The target is a DUF2190 family protein.

Target sequence: MTDLWPDAEVGEMISDGTALSFEAASTITKGDLVYLSADMTVSKCTSASQHSLGVALTTVETGEVCSVCTRGVVKVTAGDAIARGENVQTDADAQAVTLADGSVAYDQTEIPDRIARAVGVALQTFASGDTGLIHVSKA

Starting minibinder sequence: GGIQTEEVDGVEFVLDDEEQTVRLTDKNGEVYELRARNLAKESKKLPADVRTALSAALIAFFNS

Backbone model:
């Protein structure tokens, strides 16, 4: 795969958008998908089931302040292959993967969880391990 | 962009994308206005129950 935005770092926001700040409860690397692990506090995602609010824009240690993109175009690392235009979620390594449908047919409880797991949309095709652009759309 | 709102447990949460502010109005009508980029630092100045409501409002907003 060709890196379409080679001058941007993983975790760099290249568009206008929204970034919110949170205290970190884990070590977080710029470009990690993060989730609210406590009140006003984020941690690096460690499970595909976590409801990520966006992408860390800074590398931080526990107790430091992490800036998180909640809406905008950000470069991320893919944890698996992703087709252009697919909705994305976190994997267990805080990398982007295609949003999973869940384990059962669509129902009232499965639809809200699927919506909450979705963090945005892939703006390009990724092979596993590729870096590239997603549009984060949580805010 | 624009203005997005959520209400949790009687606390109104308003995210203003153009002003980059988060406004909270608690159940007693007390208003708190925080800057999005300084949210972590400014939220620590909130009463504990308001800070918990802020986190819940963000979760509801992001998952809606």
């Amino acid at each position: 795969m060709t890196d379409l935005w080679p001058d941007a770092e993983v975790g760099e926001m290249i568009s206008d958008g929204t970034a919110l700040s949170f205290e970190a409860a884990s070590t977080i690397t710029k470009g990690d998908l993060v989730y609210l692990s406590a009140d006003m506090t984020v941690s690096k995602c460690t499970s595909a089931s976590q409801h990520s609010l966006g992408v860390a824009l800074t590398t931080v240690e526990t107790g430091e302040v992490c800036s998180v993109c909640t809406r905008g175009v950000v470069k991320v690392t893919a944890g698996d292959a992703i087709a252009r235009g697919e909705n994305v979620q976190t994997d267990a390594d805080a990398q982007a993967v295609t949003l999973a449908d869940g384990s059962v047919a669509y129902d009232q409880t499965e639809i809200p969880d699927r919506i909450a797991r979705a963090v945005g949309v892939a703006l390009q095709t990724f092979a596993s391990g590729d870096t590239g652009l997603i549009h984060v759309s949580k805010a | 962009g624009g203005i997005q709102t959520e209400e949790v447990d009687g606390v109104e949460f308003v995210l203003d994308d153009e002003e980059q502010t988060v406004r909270l109005t608690d159940k007693n009508g007390e208003v708190y206005e925080l800057r999005a980029r300084n949210l972590a630092k400014e939220s620590k100045k909130l009463p504990a129950d308001v800070r918990t409501a802020l986190s819940a409002a963000l979760i509801a907003f992001f998952n809606s």

Every structure and binding outcome described here was computed rather than measured.

## Variant 1: D17E

Consider D17E, which improved predicted binding. The starting design had no reliable placement on the target, whereas this variant settled with E17, in a binder loop, forming a salt bridge to R71 on a target strand. The charge was unchanged, so the extra methylene presumably gave the carboxylate the reach it needed. The edit was kept.

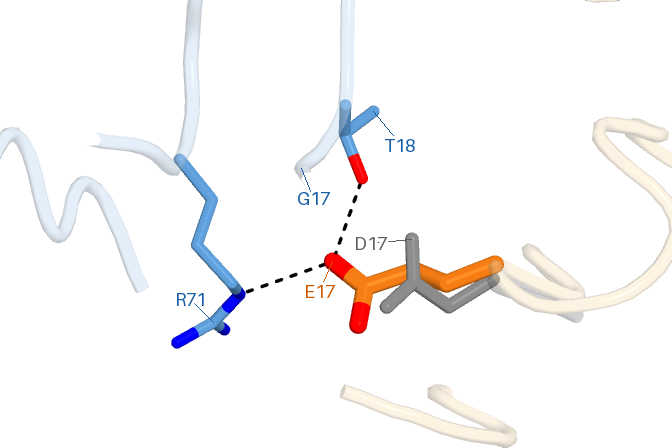
D17E near target G17, T18 and R71, with the old side chain in gray, the new one in orange and target residues in blue. These views use one predicted model apiece and draw its polar contacts as dashes; the text follows the consensus of the predictions, so the two can differ.

## Variant 2: R37K

The predicted grip of the R37K variant loosened sharply. Binder loop residue R37 had made a backbone hydrogen bond to target S21, and with lysine no convincing complex formed. Lysine offers the same backbone and charge, so that contact does not explain the loss. The edit was dropped.

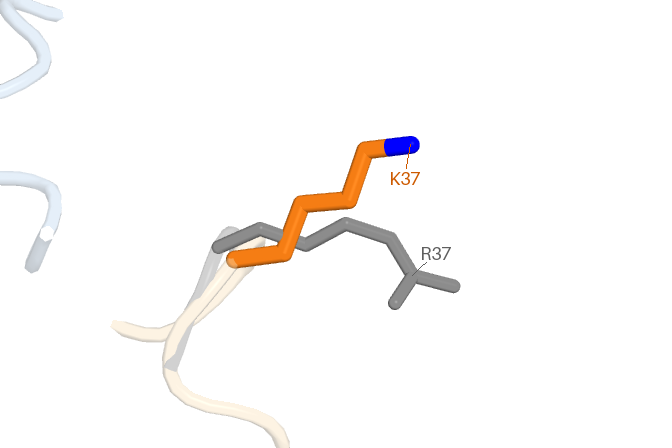
R37K, with no target residue close enough to be drawn.

## Variant 3: Q4G, K44N and R51V

Together, Q4G, K44N and R51V probably left the binder holding far less tightly, with no dependable position in the model. Q4, on its first strand, had only grazed target A139, but K44 on the first helix had paired with target E23, and R51 on the second had rested against target M40. Asparagine gives up the charge, valine shortens the reach and glycine can destabilize a strand, so any of them could have contributed. None was kept.

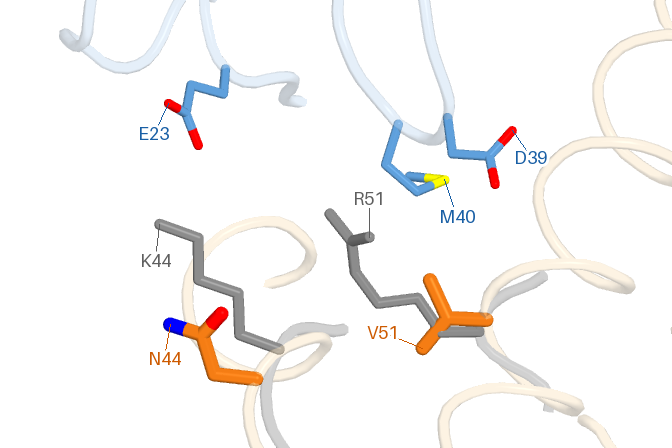
R51V and K44N with target E23, D39 and M40.

## Variant 4: Q4R and E18Y

Consider Q4R with E18Y, a pair that strengthened computed binding. Binder position 4 went from brushing target A139 to placing a positive charge near target R71, ordinarily a liability, while loop position 18 made no lasting contact before or after. The neighbouring E17 did gain packing against target T18, so the benefit may have been indirect, though neither edit can be credited alone. Both were carried forward.

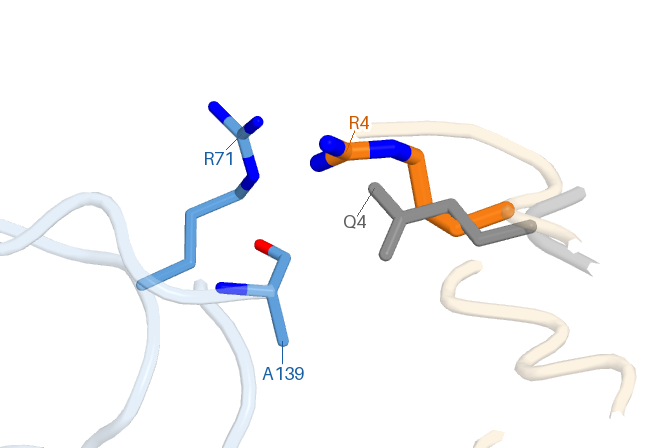
Q4R with target R71 and A139.

## Variant 5: A36I

The modelled grip of the A36I variant weakened greatly. A36, in a binder loop, had shared a main-chain hydrogen bond with S21 on a target strand, and with isoleucine the binder could no longer be placed reliably. Such a bond needs the backbones close together, which a bulky, beta-branched side chain may have prevented. Alanine stayed.

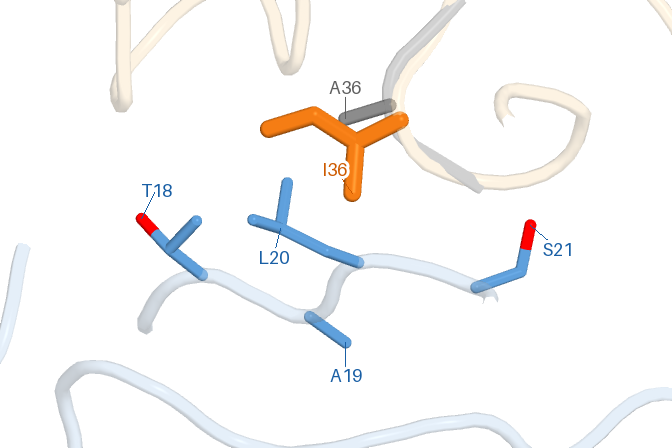
A36I with target T18, A19, L20 and S21.

## Variant 6: E17L and I59M

E17L with I59M was predicted to leave the binder much less tightly bound, without a well-defined complex. Binder E17 had hydrogen-bonded to target T18, lain against it and formed the salt bridge to target R71, whereas I59 on the second helix had only skimmed target L36. Leucine can make neither polar interaction, so E17L is the likelier cause, although it was not tested alone. Both edits were discarded.

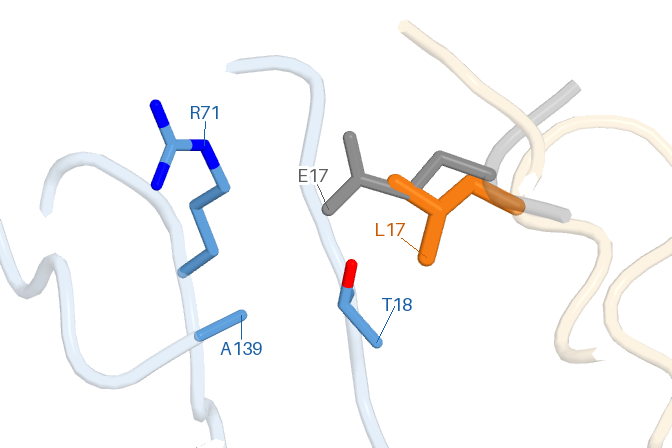
E17L with target T18, R71 and A139.

## Variant 7: K44L and F61P

Consider K44L with F61P, which severely worsened predicted binding and left the binder's position unresolved. Leucine removed the charge that binder K44 had offered to target E23. Binder F61 had made only glancing contact with target K138 and A139, but proline there could distort the end of the second helix. Either change might have been enough, and neither was kept.

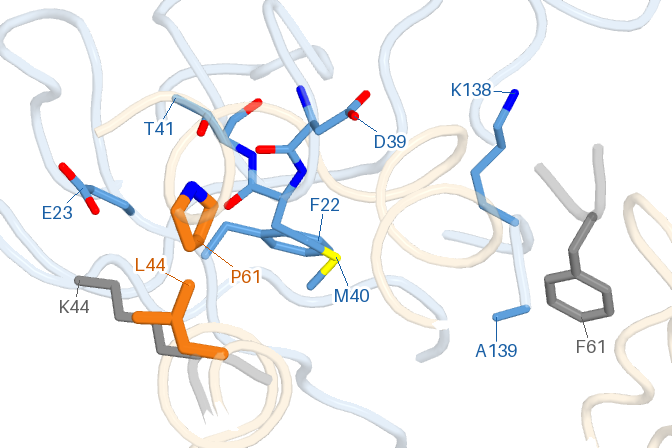
K44L and F61P with target residues including E23, M40, K138 and A139.

## Variant 8: L58I

The computed grip of the L58I variant tightened. On the binder's second helix, L58 had lain against target F22 and M40; isoleucine kept F22 and exchanged M40 for target L36. Binder F62 meanwhile lost a backbone hydrogen bond to target K138. Moving the side-chain branch may have suited this hydrophobic patch in this particular background, and the variant became the best design so far.

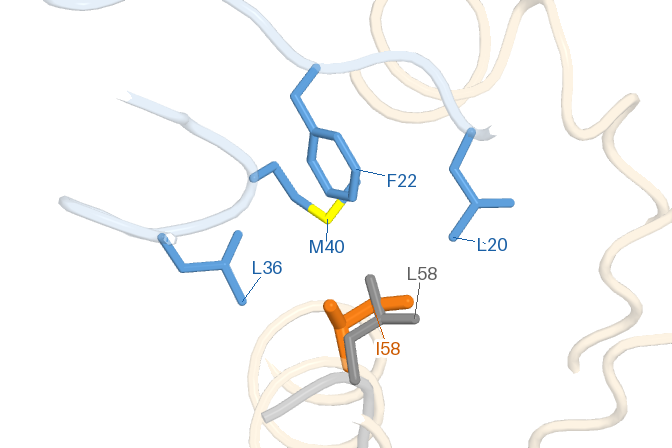
L58I with target L20, F22, L36 and M40.

## Variant 9: T52S and L54M

T52S with L54M probably left the binder attached less tightly, according to the prediction. Both lie on its second helix, where position 52 had no persistent contact and position 54 met target M40 with either side chain. Binder R37 gained contact with target A19, and binder I58 with target M40, but binder L39 came away from target L20. The repacking seems to have been a poor trade, and the edits were dropped.

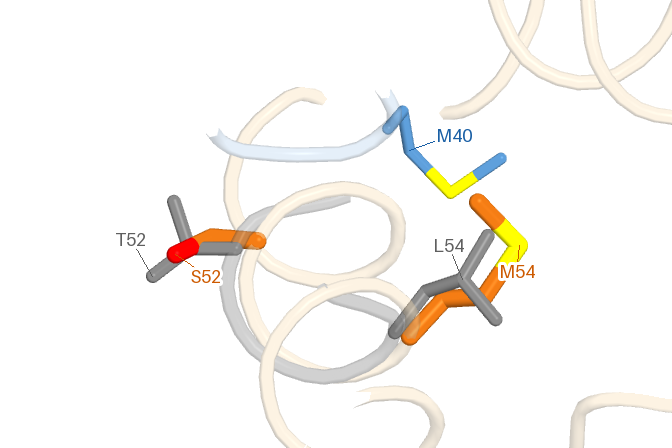
L54M and T52S with target M40.

## Variant 10: L54M

Consider L54M alone, which also worsened predicted binding relative to the best design so far, so T52S was not needed for a loss. Methionine still lay against target M40, and binder I58 again picked up that residue. The contacts give no clear cause, though a flexible methionine may cost more to hold in place. Leucine was retained.

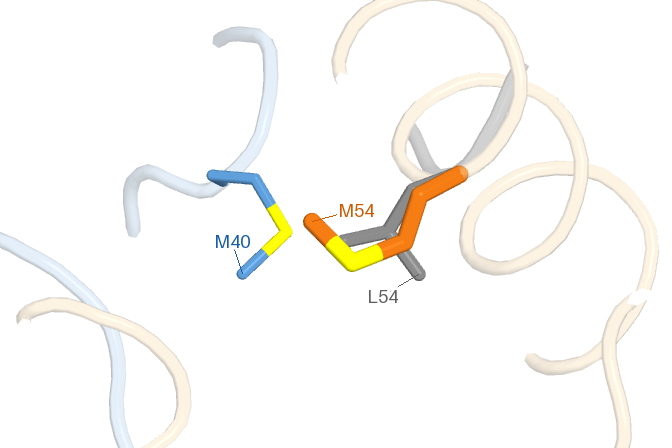
L54M with target M40.

## Variant 11: F62H

The predicted grip of the F62H variant loosened greatly. Near the end of the binder's second helix, F62 had nestled among target L20, L53, T70 and K138. Histidine kept only K138, adding hydrogen bonds to it. Binder T52 and S55 gained hydrogen bonds to target D39 and the M40 backbone, respectively, and binder I58 reached M40. These apparently could not repay the lost hydrophobic burial, and the edit was rejected.

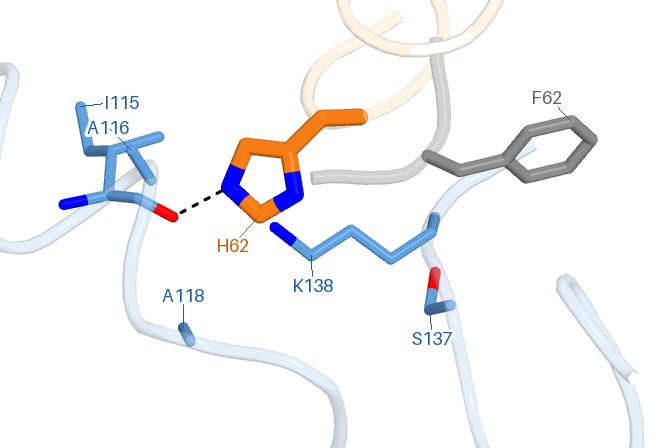
F62H with target I115, A116, A118, S137 and K138.

## Variant 12: F62Y

F62Y was expected to leave the binder holding less tightly. Tyrosine preserved the ring's packing partners and added a hydrogen bond to target T70. Elsewhere, binder E17 gained packing against target R71, binder S55 and I58 engaged target M40, and binder R4 moved off target R71 and A139. The contacts show no obvious defect, but burying a hydroxyl may have cost more than its bond returned. Phenylalanine stayed.

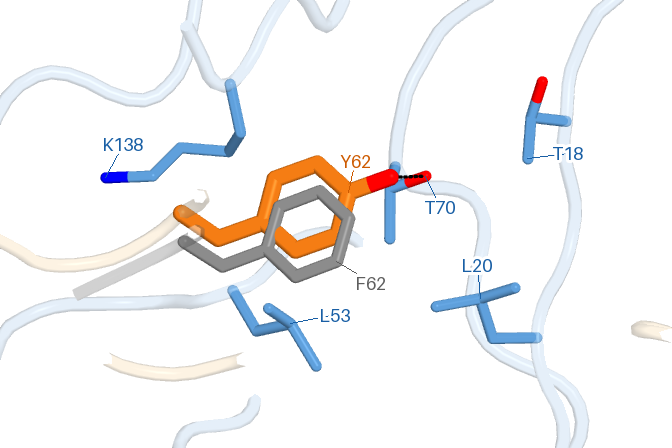
F62Y with target T18, L20, L53, T70 and K138.

## Variant 13: R35E, I58L and F61L

Consider R35E, I58L and F61L, which together improved modelled binding. Position 35, on the binder's fourth strand, had no stable contact either way, and binder position 61 still just brushed target A139. The restored L58 kept target F22 and returned from target L36 to M40. These contacts do not explain the gain, and because isoleucine had done better as a single edit, the reversal cannot be assumed to have helped. All three were carried forward.

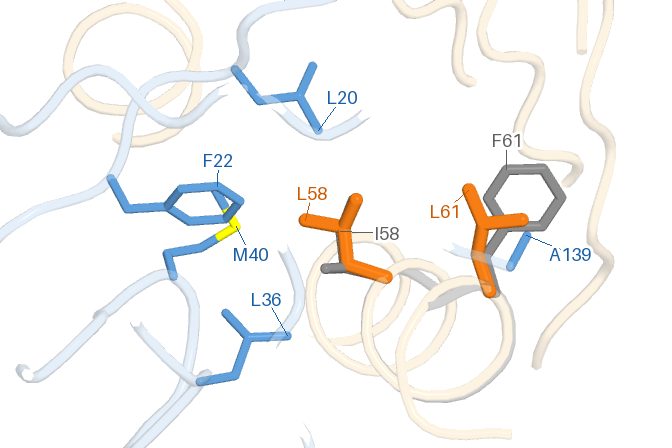
I58L and F61L with target L20, F22, L36, M40 and A139.

## Variant 14: F13M

The computed grip of the F13M variant slackened drastically. Neither side chain at this position on the binder's second strand made sustained contact with the target, and a new contact between binder S55 and target M40 hardly accounts for the loss. The phenylalanine may support the binder's own fold, and it was retained.

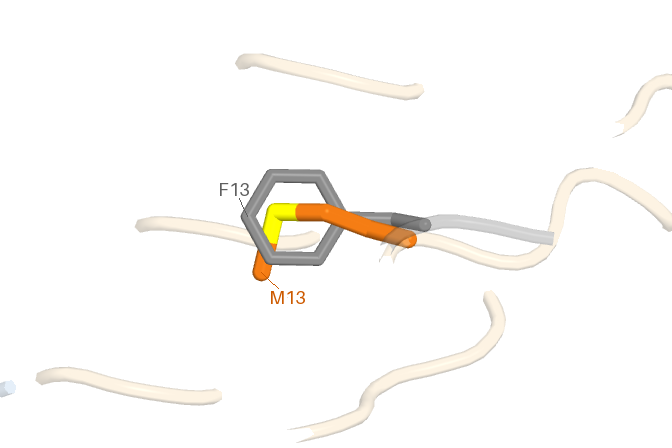
F13M, with no target residue close enough to be drawn.

## Variant 15: L39F and L58R

L39F with L58R probably left the binder far less tightly bound, as the prediction gave no credible complex. L39 on its first helix had contacted target L20 and M40 and made a backbone hydrogen bond to target S21, while binder L58 had sat against target F22 and M40. A larger ring could crowd this hydrophobic patch, and arginine would bring a charge into it. Their effects were not separated, and neither was kept.

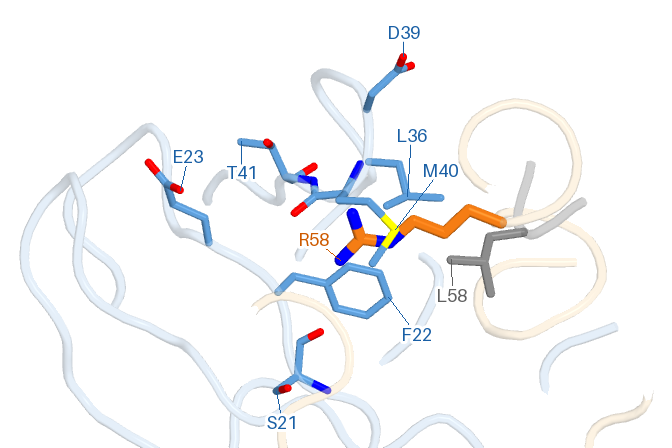
L58R with target residues including F22, L36 and M40.

## Variant 16: R37K and I59E

Consider R37K with I59E, which improved predicted binding. Binder K37 kept the backbone hydrogen bond to target S21, and binder E59 skimmed target L36 as isoleucine had, so the contacts leave the gain unexplained. R37K alone had been very damaging in an earlier background, which suggests that its effect depended on I59E or on the edits accepted in between. The pair was carried forward.

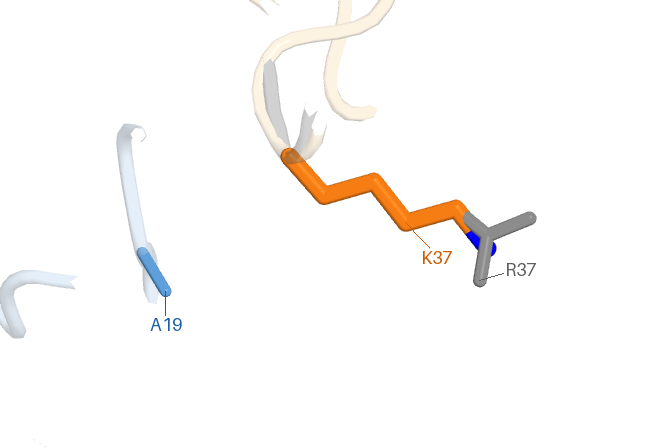
R37K with target A19.

## Variant 17: A40Q

The modelled grip of the A40Q variant loosened severely, and no settled arrangement remained. A40, on the binder's first helix, had hydrogen-bonded through its backbone to target S21 while fitting against target S21, F22 and V65. There was probably room for a methyl group but not for glutamine, which would push the backbones apart. Alanine stayed.

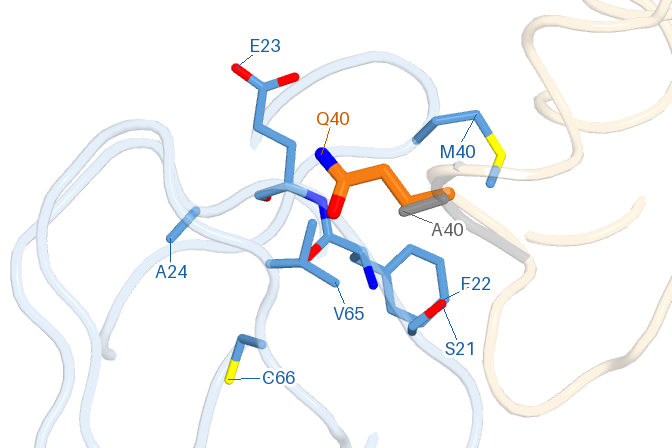
A40Q with target residues including S21, F22 and V65.

## Variant 18: S64Q

S64Q was predicted to leave the binder holding about as tightly as before. Its C-terminal serine had no consistent contact, and glutamine only just reached target H51, as would suit a loose chain end that contributes little. The best design so far was unchanged.

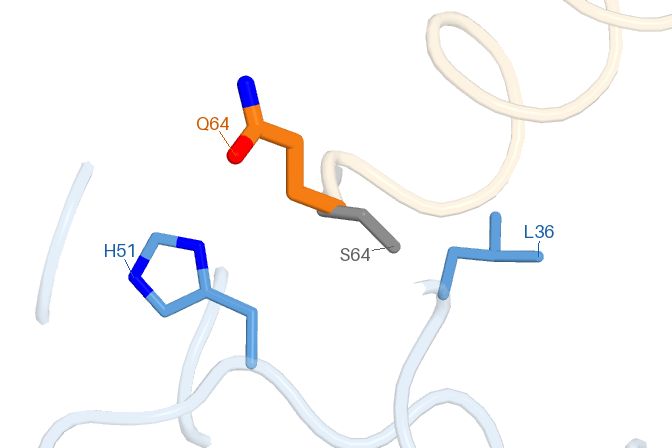
S64Q with target L36 and H51.

## Variant 19: E17M and F62I

Consider E17M with F62I, which greatly worsened computed binding. Binder M17 lay against target G17 and R71 but lacked the salt bridge and the hydrogen bond to target T18. Binder I62 kept target L53 and K138, gaining a backbone hydrogen bond to the latter, but exchanged target L20 and T70 for L36. Binder S55 also met target M40. Lost polar pairing and a poorer hydrophobic fit are both plausible causes, and neither edit was kept.

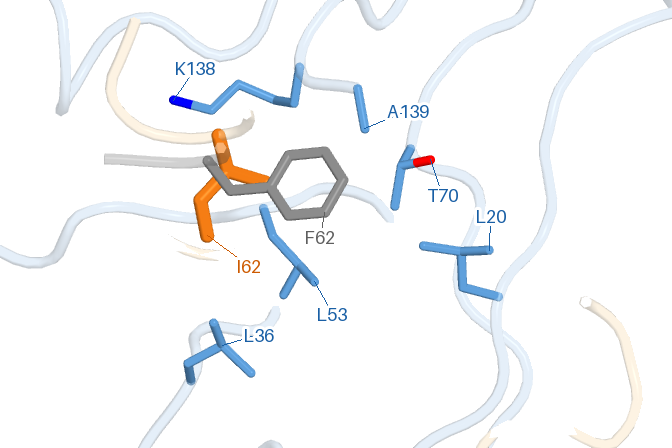
F62I with target L20, L36, L53, T70, K138 and A139.

## What this target wants from a binder

The best design overall was variant 16, which carried Q4R, D17E, E18Y, R35E, R37K, I59E and F61L. It had a well-defined modelled interface and was predicted to bind far better than the starting design.

Final sequence: GGIRTEEVDGVEFVLDEYEQTVRLTDKNGEVYELEAKNLAKESKKLPADVRTALSAALEALFNS

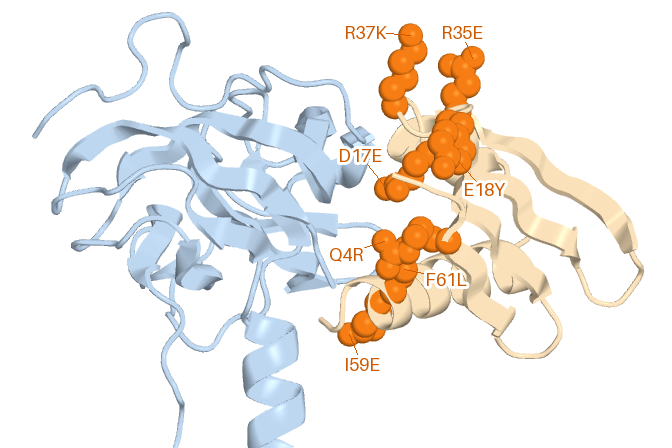
The whole final complex, with the target in pale blue, the binder in pale orange and side chains that differ from the start as orange spheres.

The predictions favored hydrophobic side chains over the target surface formed by L20, F22, L36, M40 and L53. On the binder, that meant leucine at 39 and 54, leucine or isoleucine at 58, and phenylalanine at 62. More polar rings at 62 fared worse despite their added hydrogen bonds, and methionine was a poorer choice at 54.

They also favored a close backbone approach to target S21 by binder residues 36, 37, 39 and 40, with small alanines at 36 and 40. Around this, binder E17 supplied the charge and reach to engage target R71 and T18. Binder K44 paired with target E23, although its contribution was never isolated.

The changes to avoid, on these predictions, are added bulk at binder positions 36 and 40, polarity at 62 and methionine in place of F13, even though that residue had no lasting target contact. Removing the charge at 17 or 44, or introducing arginine at 58 or proline at 61, also looked unfavorable, but only in combination with other edits. Peripheral binder positions such as 18, 35, 59 and 64 appeared more open to change.